Biochemist: The surface this minibinder covers is a largely hydrophobic patch of strands and loops, rich in leucine and proline. It belongs to PraB, the protein activator of alkane oxidation from Sphingomonadales.

The target is: MNRILLTCIGTLATVGMTGTAFAAPRVGPPSTPFTAVGPAQLTNPPLVLNCTFTLNGNTGPALPTPPLPAGAAGGTITGGTNTGPGLCPAVTVDAATFTVTSATATGGTGNVNGLVVRLAGTPVCTATGPVSFTFANNGAAPSTIGFSGPIPGTTCSVITNLTITSAPDINAFP

The 65-residue starting binder is: SIRAEMARLRRLLRQAIREVRAGYYSDPSEGKPSKAHKREQIRYLRRVFGAGLRVLAAELAAEEQ

Here is the predicted structure of the unmutated complex.
Amino acid sequence: MNRILLTCIGTLATVGMTGTAFAAPRVGPPSTPFTAVGPAQLTNPPLVLNCTFTLNGNTGPALPTPPLPAGAAGGTITGGTNTGPGLCPAVTVDAATFTVTSATATGGTGNVNGLVVRLAGTPVCTATGPVSFTFANNGAAPSTIGFSGPIPGTTCSVITNLTITSAPDINAFP
Amino acid sequence: SIRAEMARLRRLLRQAIREVRAGYYSDPSEGKPSKAHKREQIRYLRRVFGAGLRVLAAELAAEEQ
């Protein structure tokens, strides 16, 4: 019957090590405006649009806990605009928020919340849930942001790869 | 201005309808789009741009009061 007691001792040792398992993924620098630009394909049957997308946002306030360098758990999107052929100049993205859900030394993942895409001022893709993105730090080169997939609760999908064009660059880290 | 934005949207709509008729908004790997598909695209564009122009017209009326 000592096997149950050994399991309890092993559990206590595991508990002592859990303090290091909860690093919060972040983006930094905190409280920093950014702009990202790149190609974007928006599909909303019956149309497919291929545009140059500009996304503007800000990283949020610095988290109060001590992982260095300082960073934010997410931020805001202040808007998005498009250039390019045909209807691209009529496509906009509303203010929204984003969160970082995972990060390593080289990049991370996150979610955009409250995404609304408009065509000619009319909402055409209103997300009912988070839109996932990937983020790559790219070392000394500017960071990139990827979106690829359906916009939840809509007939829309998006494929885009944006590059940070503002200074300072934005990075993800654990 | 709101008036300039409305004029821009009207120009974009006219251009977009011409592009639909030329087949520009179709998947090129699937060949030539059907007339029915083009009509669906034009109907969609008129609905969306029409709604956007009505919102701008209401904003213009409010601003000019």

Structural biologist: Every structure and binding verdict here is a computed prediction, not a measurement.

Biochemist: The binder's loop residue Tyr24 has no steady target contact. Is the binder worse after Tyr24Phe?

Structural biologist: No, it is predicted to bind better. Phe24 rests against target Pro85 and Gly86, probably because a ring without the hydroxyl suits that nonpolar spot. This change carries forward.

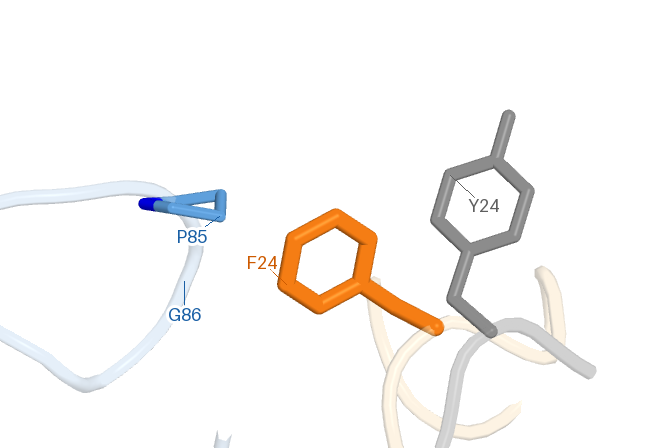
Tyr24Phe beside target Pro85 and Gly86, with the old side chain gray, the new one orange and target residues blue. The close-ups each come from a single predicted structure, whose polar contacts are dashed; the text counts only contacts that most of the models share.

Biochemist: Binder Tyr25 lies against target Leu47, Leu49, Gly86 and Leu87, hydrogen bonding to the Val48 and Leu87 backbones. Binder Glu40 touches target Pro46. Say we add Tyr25Phe and Glu40Val: gain, loss or no real change?

Structural biologist: A large predicted loss. Both positions keep their packing, but Phe25 cannot hydrogen bond to target Leu87. The missing hydroxyl is a plausible cause, though Glu40Val may contribute.

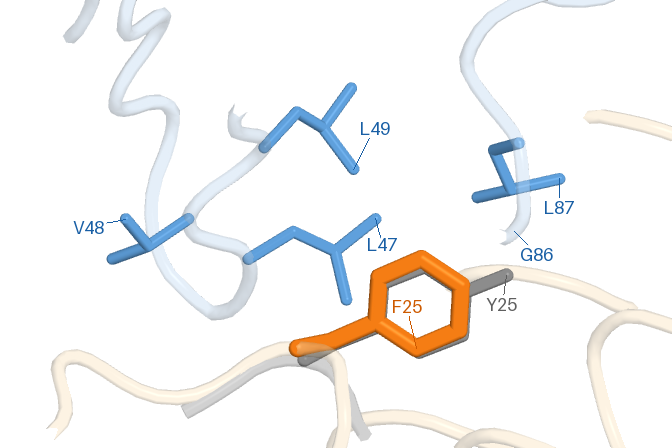
Tyr25Phe among target Leu47, Val48, Leu49, Gly86 and Leu87.

Biochemist: Glu19, in the binder's first helix, grazes target Gly86 and Leu87. Should I expect a boost from Glu19Pro with Tyr25Glu, replacing that same tyrosine?

Structural biologist: No, expect a steep decline. The mutant cannot be placed reliably on the target. Proline may disrupt the helix, and glutamate brings charge toward leucines, so either could be responsible.

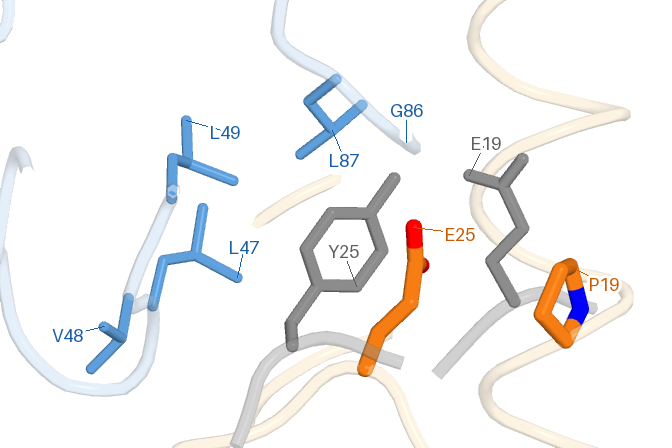
Tyr25Glu and Glu19Pro, with target Leu47, Leu49, Gly86 and Leu87.

Biochemist: Gly52, in the binder's second helix, just brushes target Thr122. Suppose Gly52Tyr is introduced. What happens to binding?

Structural biologist: Little change is predicted. Tyr52 meets target Ala120 and Gly121 and makes a backbone hydrogen bond to target Thr122, but these extra contacts bring no clear benefit, so glycine stays.

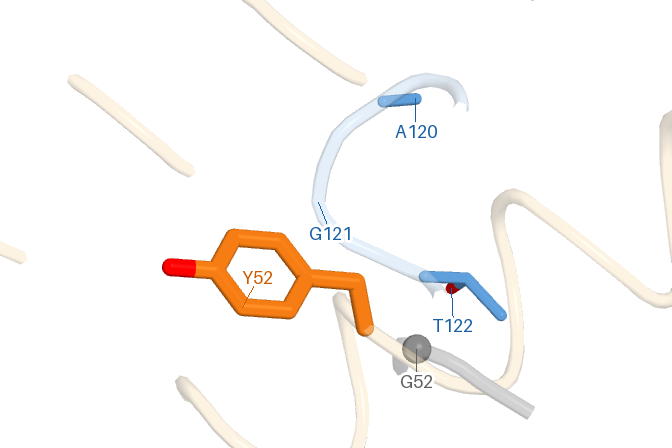
Gly52Tyr near target Ala120, Gly121 and Thr122.

Biochemist: The binder's own Val48 nestles against target Leu119, Thr122 and Val124. Quick question: does Val48Leu improve binding when paired with Glu19Asp, by the target's Gly86 loop?

Structural biologist: No, modelled binding is worse. Binder Leu48 keeps the same partners, while Asp19 skims only target Gly86. The bulkier leucine may fit less well, or the shorter acid may cost something.

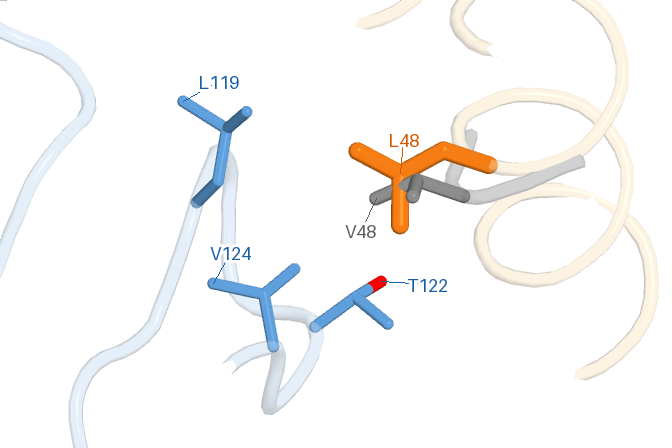
Binder Val48Leu against target Leu119, Thr122 and Val124.

Biochemist: Back to the glycine beside target Thr122. Is the Gly52Pro mutant worse than the best design so far?

Structural biologist: Yes, it is predicted to bind worse. Pro52 makes only glancing contact with target Ala120 and Thr122. Since tyrosine is tolerated here, I suspect strain in the helix more than size.

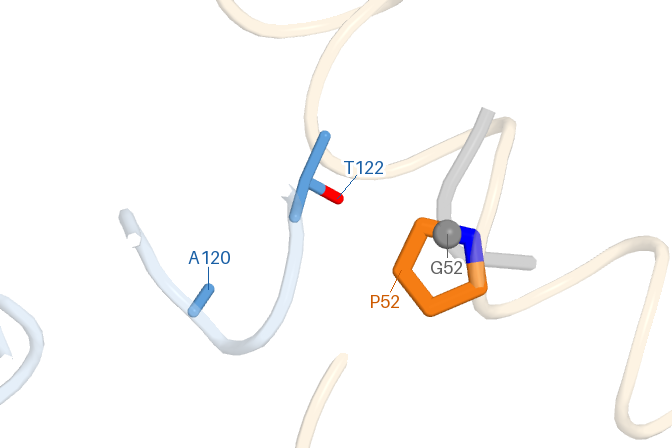
Gly52Pro near target Ala120 and Thr122.

Biochemist: Say we make Glu19Asn alone, where the glutamate brushes target Gly86 and Leu87. Gain, loss or neither?

Structural biologist: A computed loss. Like aspartate, asparagine retains only the light touch on target Gly86. Side-chain length may matter, although such faint contacts explain little.

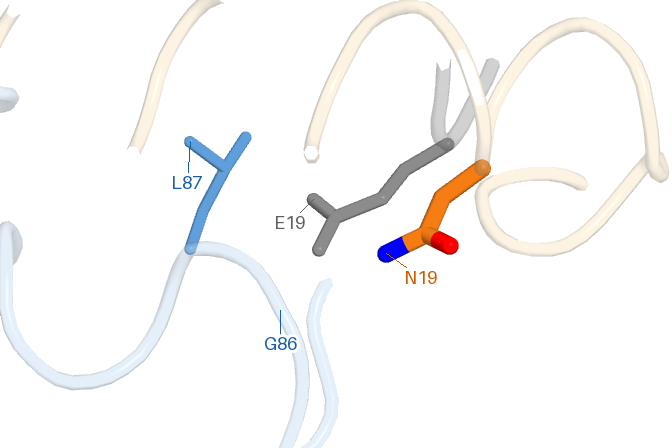
Glu19Asn beside target Gly86 and Leu87.

Biochemist: Val20, in the binder's first helix, makes no lasting target contact. Should I expect Val20Ala to boost binding?

Structural biologist: No, expect about the same. Ala20 also stays off the target, presumably why trimming it matters little. Valine remains.

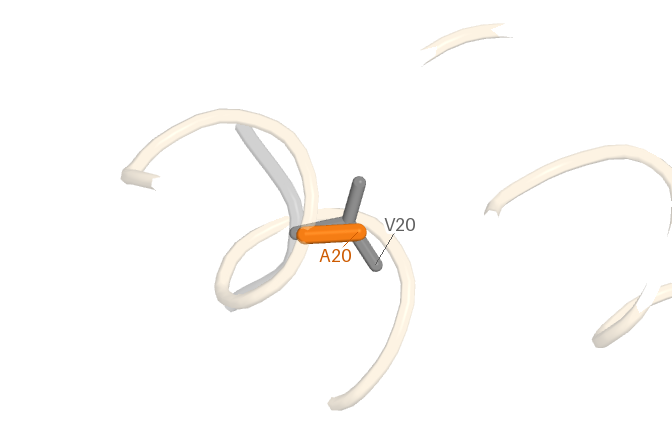
Val20Ala, with no target residue close enough to draw.

Biochemist: In the second helix, binder Gln41 touches target Pro46 and Leu47 and hydrogen bonds to that proline's backbone. Binder Leu45 also meets target Leu47. What would Gln41Ser with Leu45Arg do?

Structural biologist: Predicted binding weakens sharply, and no dependable bound arrangement emerges. Serine may be too short for the hydrogen bond, and arginine puts charge on a greasy surface. Their effects cannot be separated here.

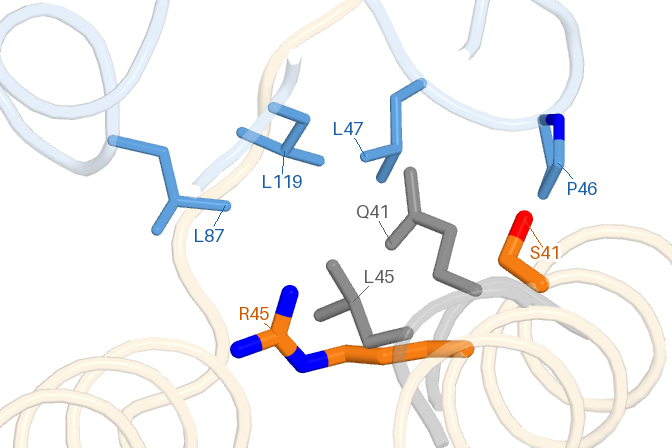
Gln41Ser and Leu45Arg laid onto the earlier design's pose, with target Pro46, Leu47, Leu87 and Leu119.

Biochemist: The binder's loop residue Asp27 grazes target Val48, as its Gly52 does target Thr122. Do Asp27Tyr and Gly52Arg together make it bind better?

Structural biologist: Yes, predicted binding goes up. Tyr27 leans on target Val48, while Arg52 contacts target Gly121 and makes a backbone hydrogen bond to target Thr122. A ring plausibly suits valine better than a carboxylate does, but neither change is isolated. Both join Phe24 in the best design so far.

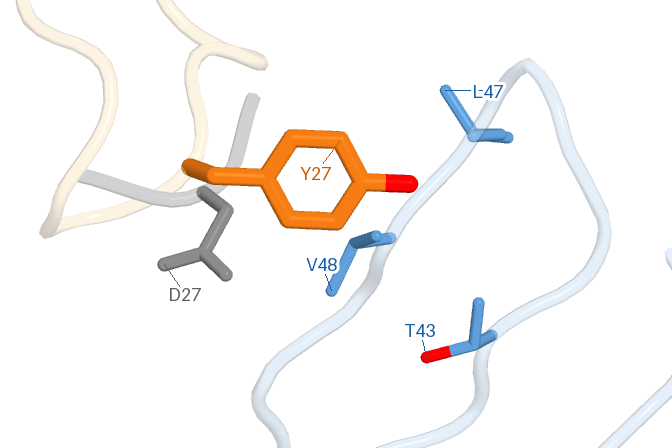
Asp27Tyr near target Thr43, Leu47 and Val48.

Biochemist: Binder Leu45 now sits against target Leu87. Is binding worse after Leu45His?

Structural biologist: Yes, far worse in the prediction, with no trustworthy placement on the target. Together with the earlier arginine mutant, this suggests that polar groups fit poorly among these leucines.

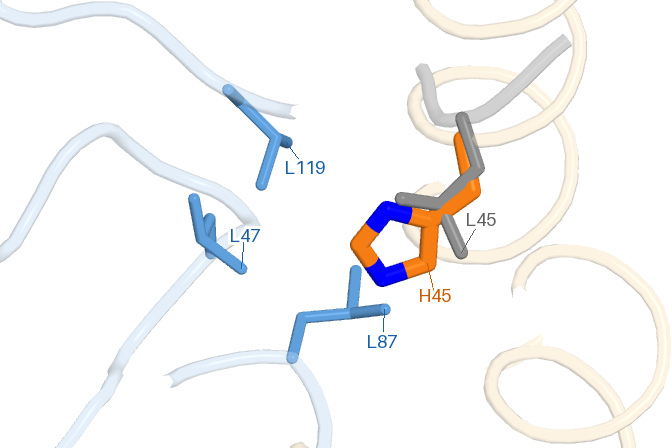
Leu45His with target Leu47, Leu87 and Leu119.

Biochemist: Leu9, in the binder's first helix, touches target Ala120, and binder Gln41 still hydrogen bonds to target Pro46. Say we introduce Leu9Val and Gln41Trp: gain, loss or no real change?

Structural biologist: A large computed loss. Val9 no longer holds a steady contact. Trp41 covers target Pro46 and Leu47 but loses the hydrogen bond, and binder Leu12 and Leu45 come off target Leu87. Lost reach and added bulk could both contribute.

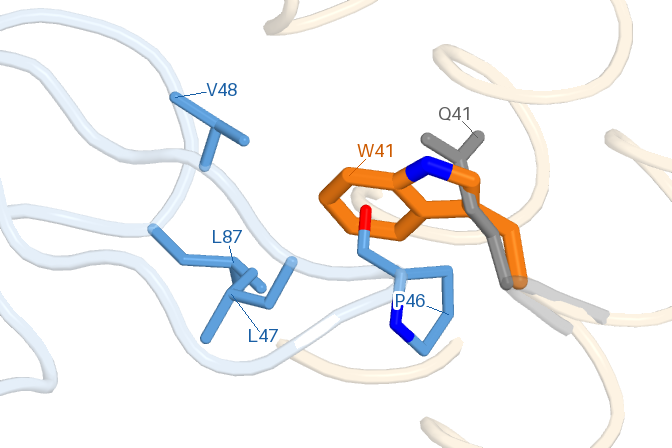
Gln41Trp among target Pro46, Leu47, Val48 and Leu87.

Biochemist: Neither Gln15 in the binder's first helix nor Ser29 in its loop steadily touches the target. Should I expect a boost from Gln15Lys with Ser29Gly?

Structural biologist: Yes, a boost is predicted. Lys15 only skims target Gly86, and Gly29 makes no steady contact. However, binder Ser26 gains a backbone-to-backbone hydrogen bond with target Val48, and binder Pro28 reaches target Thr43 and Pro45. Glycine may let the loop settle closer, though lysine could also help. Both changes are kept.

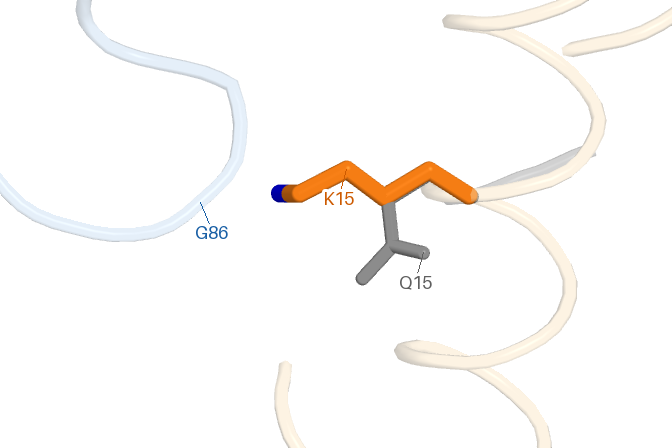
Gln15Lys beside target Gly86.

Biochemist: Binder Pro28 now contacts target Thr43 and the stretch from Pro45 to Val48. Suppose Pro28Met is introduced. What happens?

Structural biologist: Binding is expected to weaken. Met28 finds no stable partner, and binder Ser26 loses its backbone hydrogen bond. Proline's compact, rigid ring probably both fits the surface and shapes the loop.

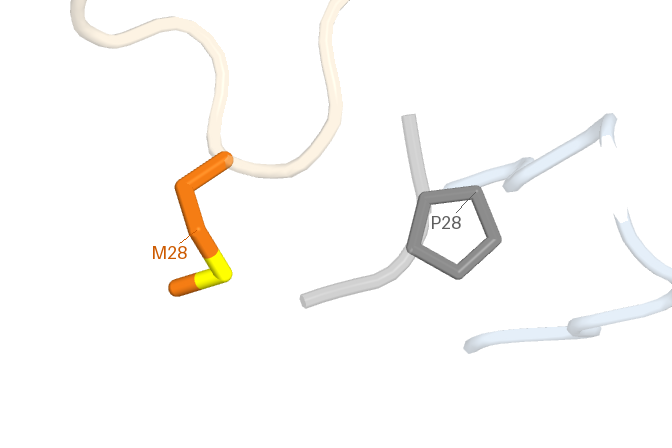
Pro28Met, with the old binder laid onto the new pose and no target residue near enough to draw.

Biochemist: In the second helix, binder Tyr44 hydrogen bonds to target Asn44 and lies against target Pro46 and Leu47. Binder Glu40 touches that proline too. Do Glu40Tyr and Tyr44Arg improve binding?

Structural biologist: No, modelled binding is much worse. Both new residues touch target Pro46, and Arg44 hydrogen bonds to target Asn44 and the Pro45 backbone, but misses target Leu47. Binder Ser26 also loses its backbone bond. Polar contacts may not replace aromatic packing, although Tyr40 could share the blame.

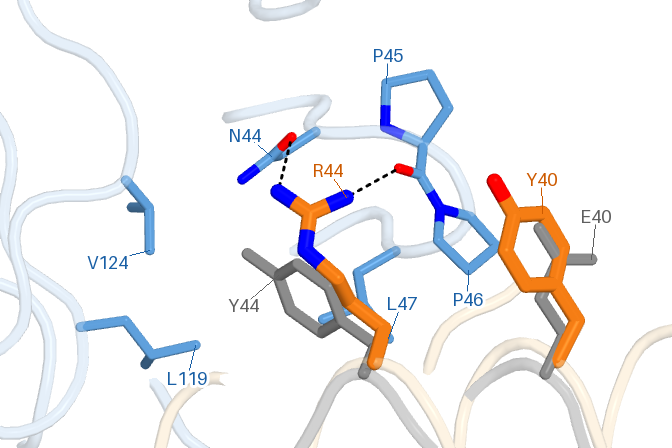
Tyr44Arg and Glu40Tyr near target Asn44, Pro45, Pro46 and Leu47.

Biochemist: Binder Phe24 covers target Pro85 and Gly86, and binder Pro28 sits on the patch around target Pro46. Is a mutant with Phe24Gln and Pro28Gly worse than the best design so far?

Structural biologist: Yes, it is predicted to bind worse. Gln24 has no steady contact, and Gly28 merely brushes target Val48. Both changes remove nonpolar packing from the loop, which likely accounts for the decline.

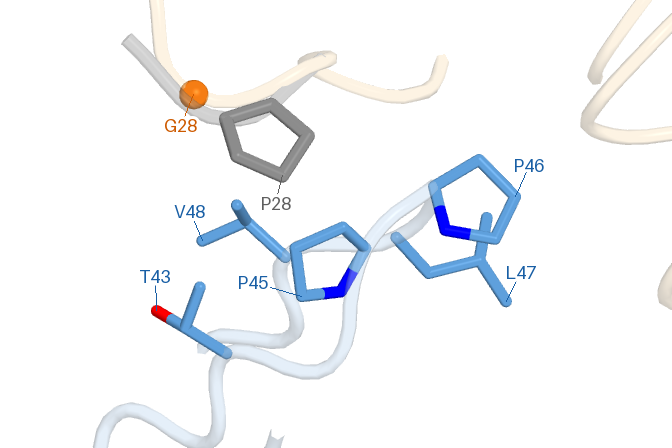
Pro28Gly with target Thr43 and Pro45 through Val48.

Biochemist: Binder Phe49 contacts target Leu87 and Ala120. Say we combine Phe49Leu with Tyr44Arg, replacing the ring on target Pro46 and Leu47. Gain, loss or neither?

Structural biologist: A large predicted loss, with the binder's position too uncertain to read contacts. Removing both rings may strip too much packing from the helix. Both mutants containing Tyr44Arg fare badly, but neither has it alone.

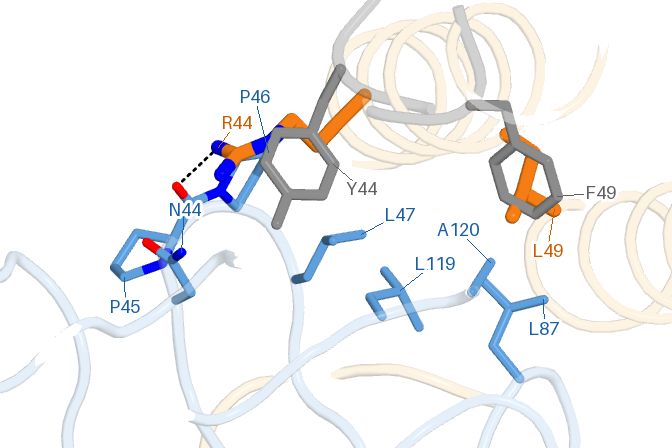
Tyr44Arg and Phe49Leu, with target Asn44, Pro46, Leu47, Leu87 and Ala120.

Biochemist: Which design is best overall?

Structural biologist: The one carrying Gln15Lys, Tyr24Phe, Asp27Tyr, Ser29Gly and Gly52Arg. It is predicted to bind far better than the starting design, with a confidently modelled interface.

Its sequence is: SIRAEMARLRRLLRKAIREVRAGFYSYPGEGKPSKAHKREQIRYLRRVFGARLRVLAAELAAEEQ

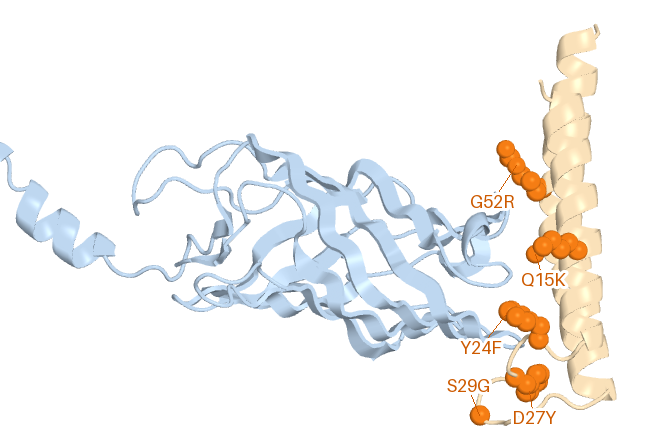
The final complex, with the target pale blue, the binder pale orange and side chains that differ from the start as orange spheres.

Biochemist: So what does this target want from a binder?

Structural biologist: The predictions favor nonpolar cover for its leucines and prolines, plus hydrogen bonds to its backbone. In the binder's loop, that means phenylalanine at 24, tyrosine at 25 with its hydroxyl toward target Leu87, and proline at 28. Tyr27 with Arg52, and Gly29 with Lys15, are favored as pairs.

Along the binder's second helix, they favor Gln41 for its hydrogen bond, aromatic rings at 44 and 49, leucine at 45 and compact valine at 48, though only Leu45 among these is examined alone. They disfavor polar or charged replacements facing the target's leucines, proline at helical position 52, shorter side chains at 19, and changes that loosen the loop's hold.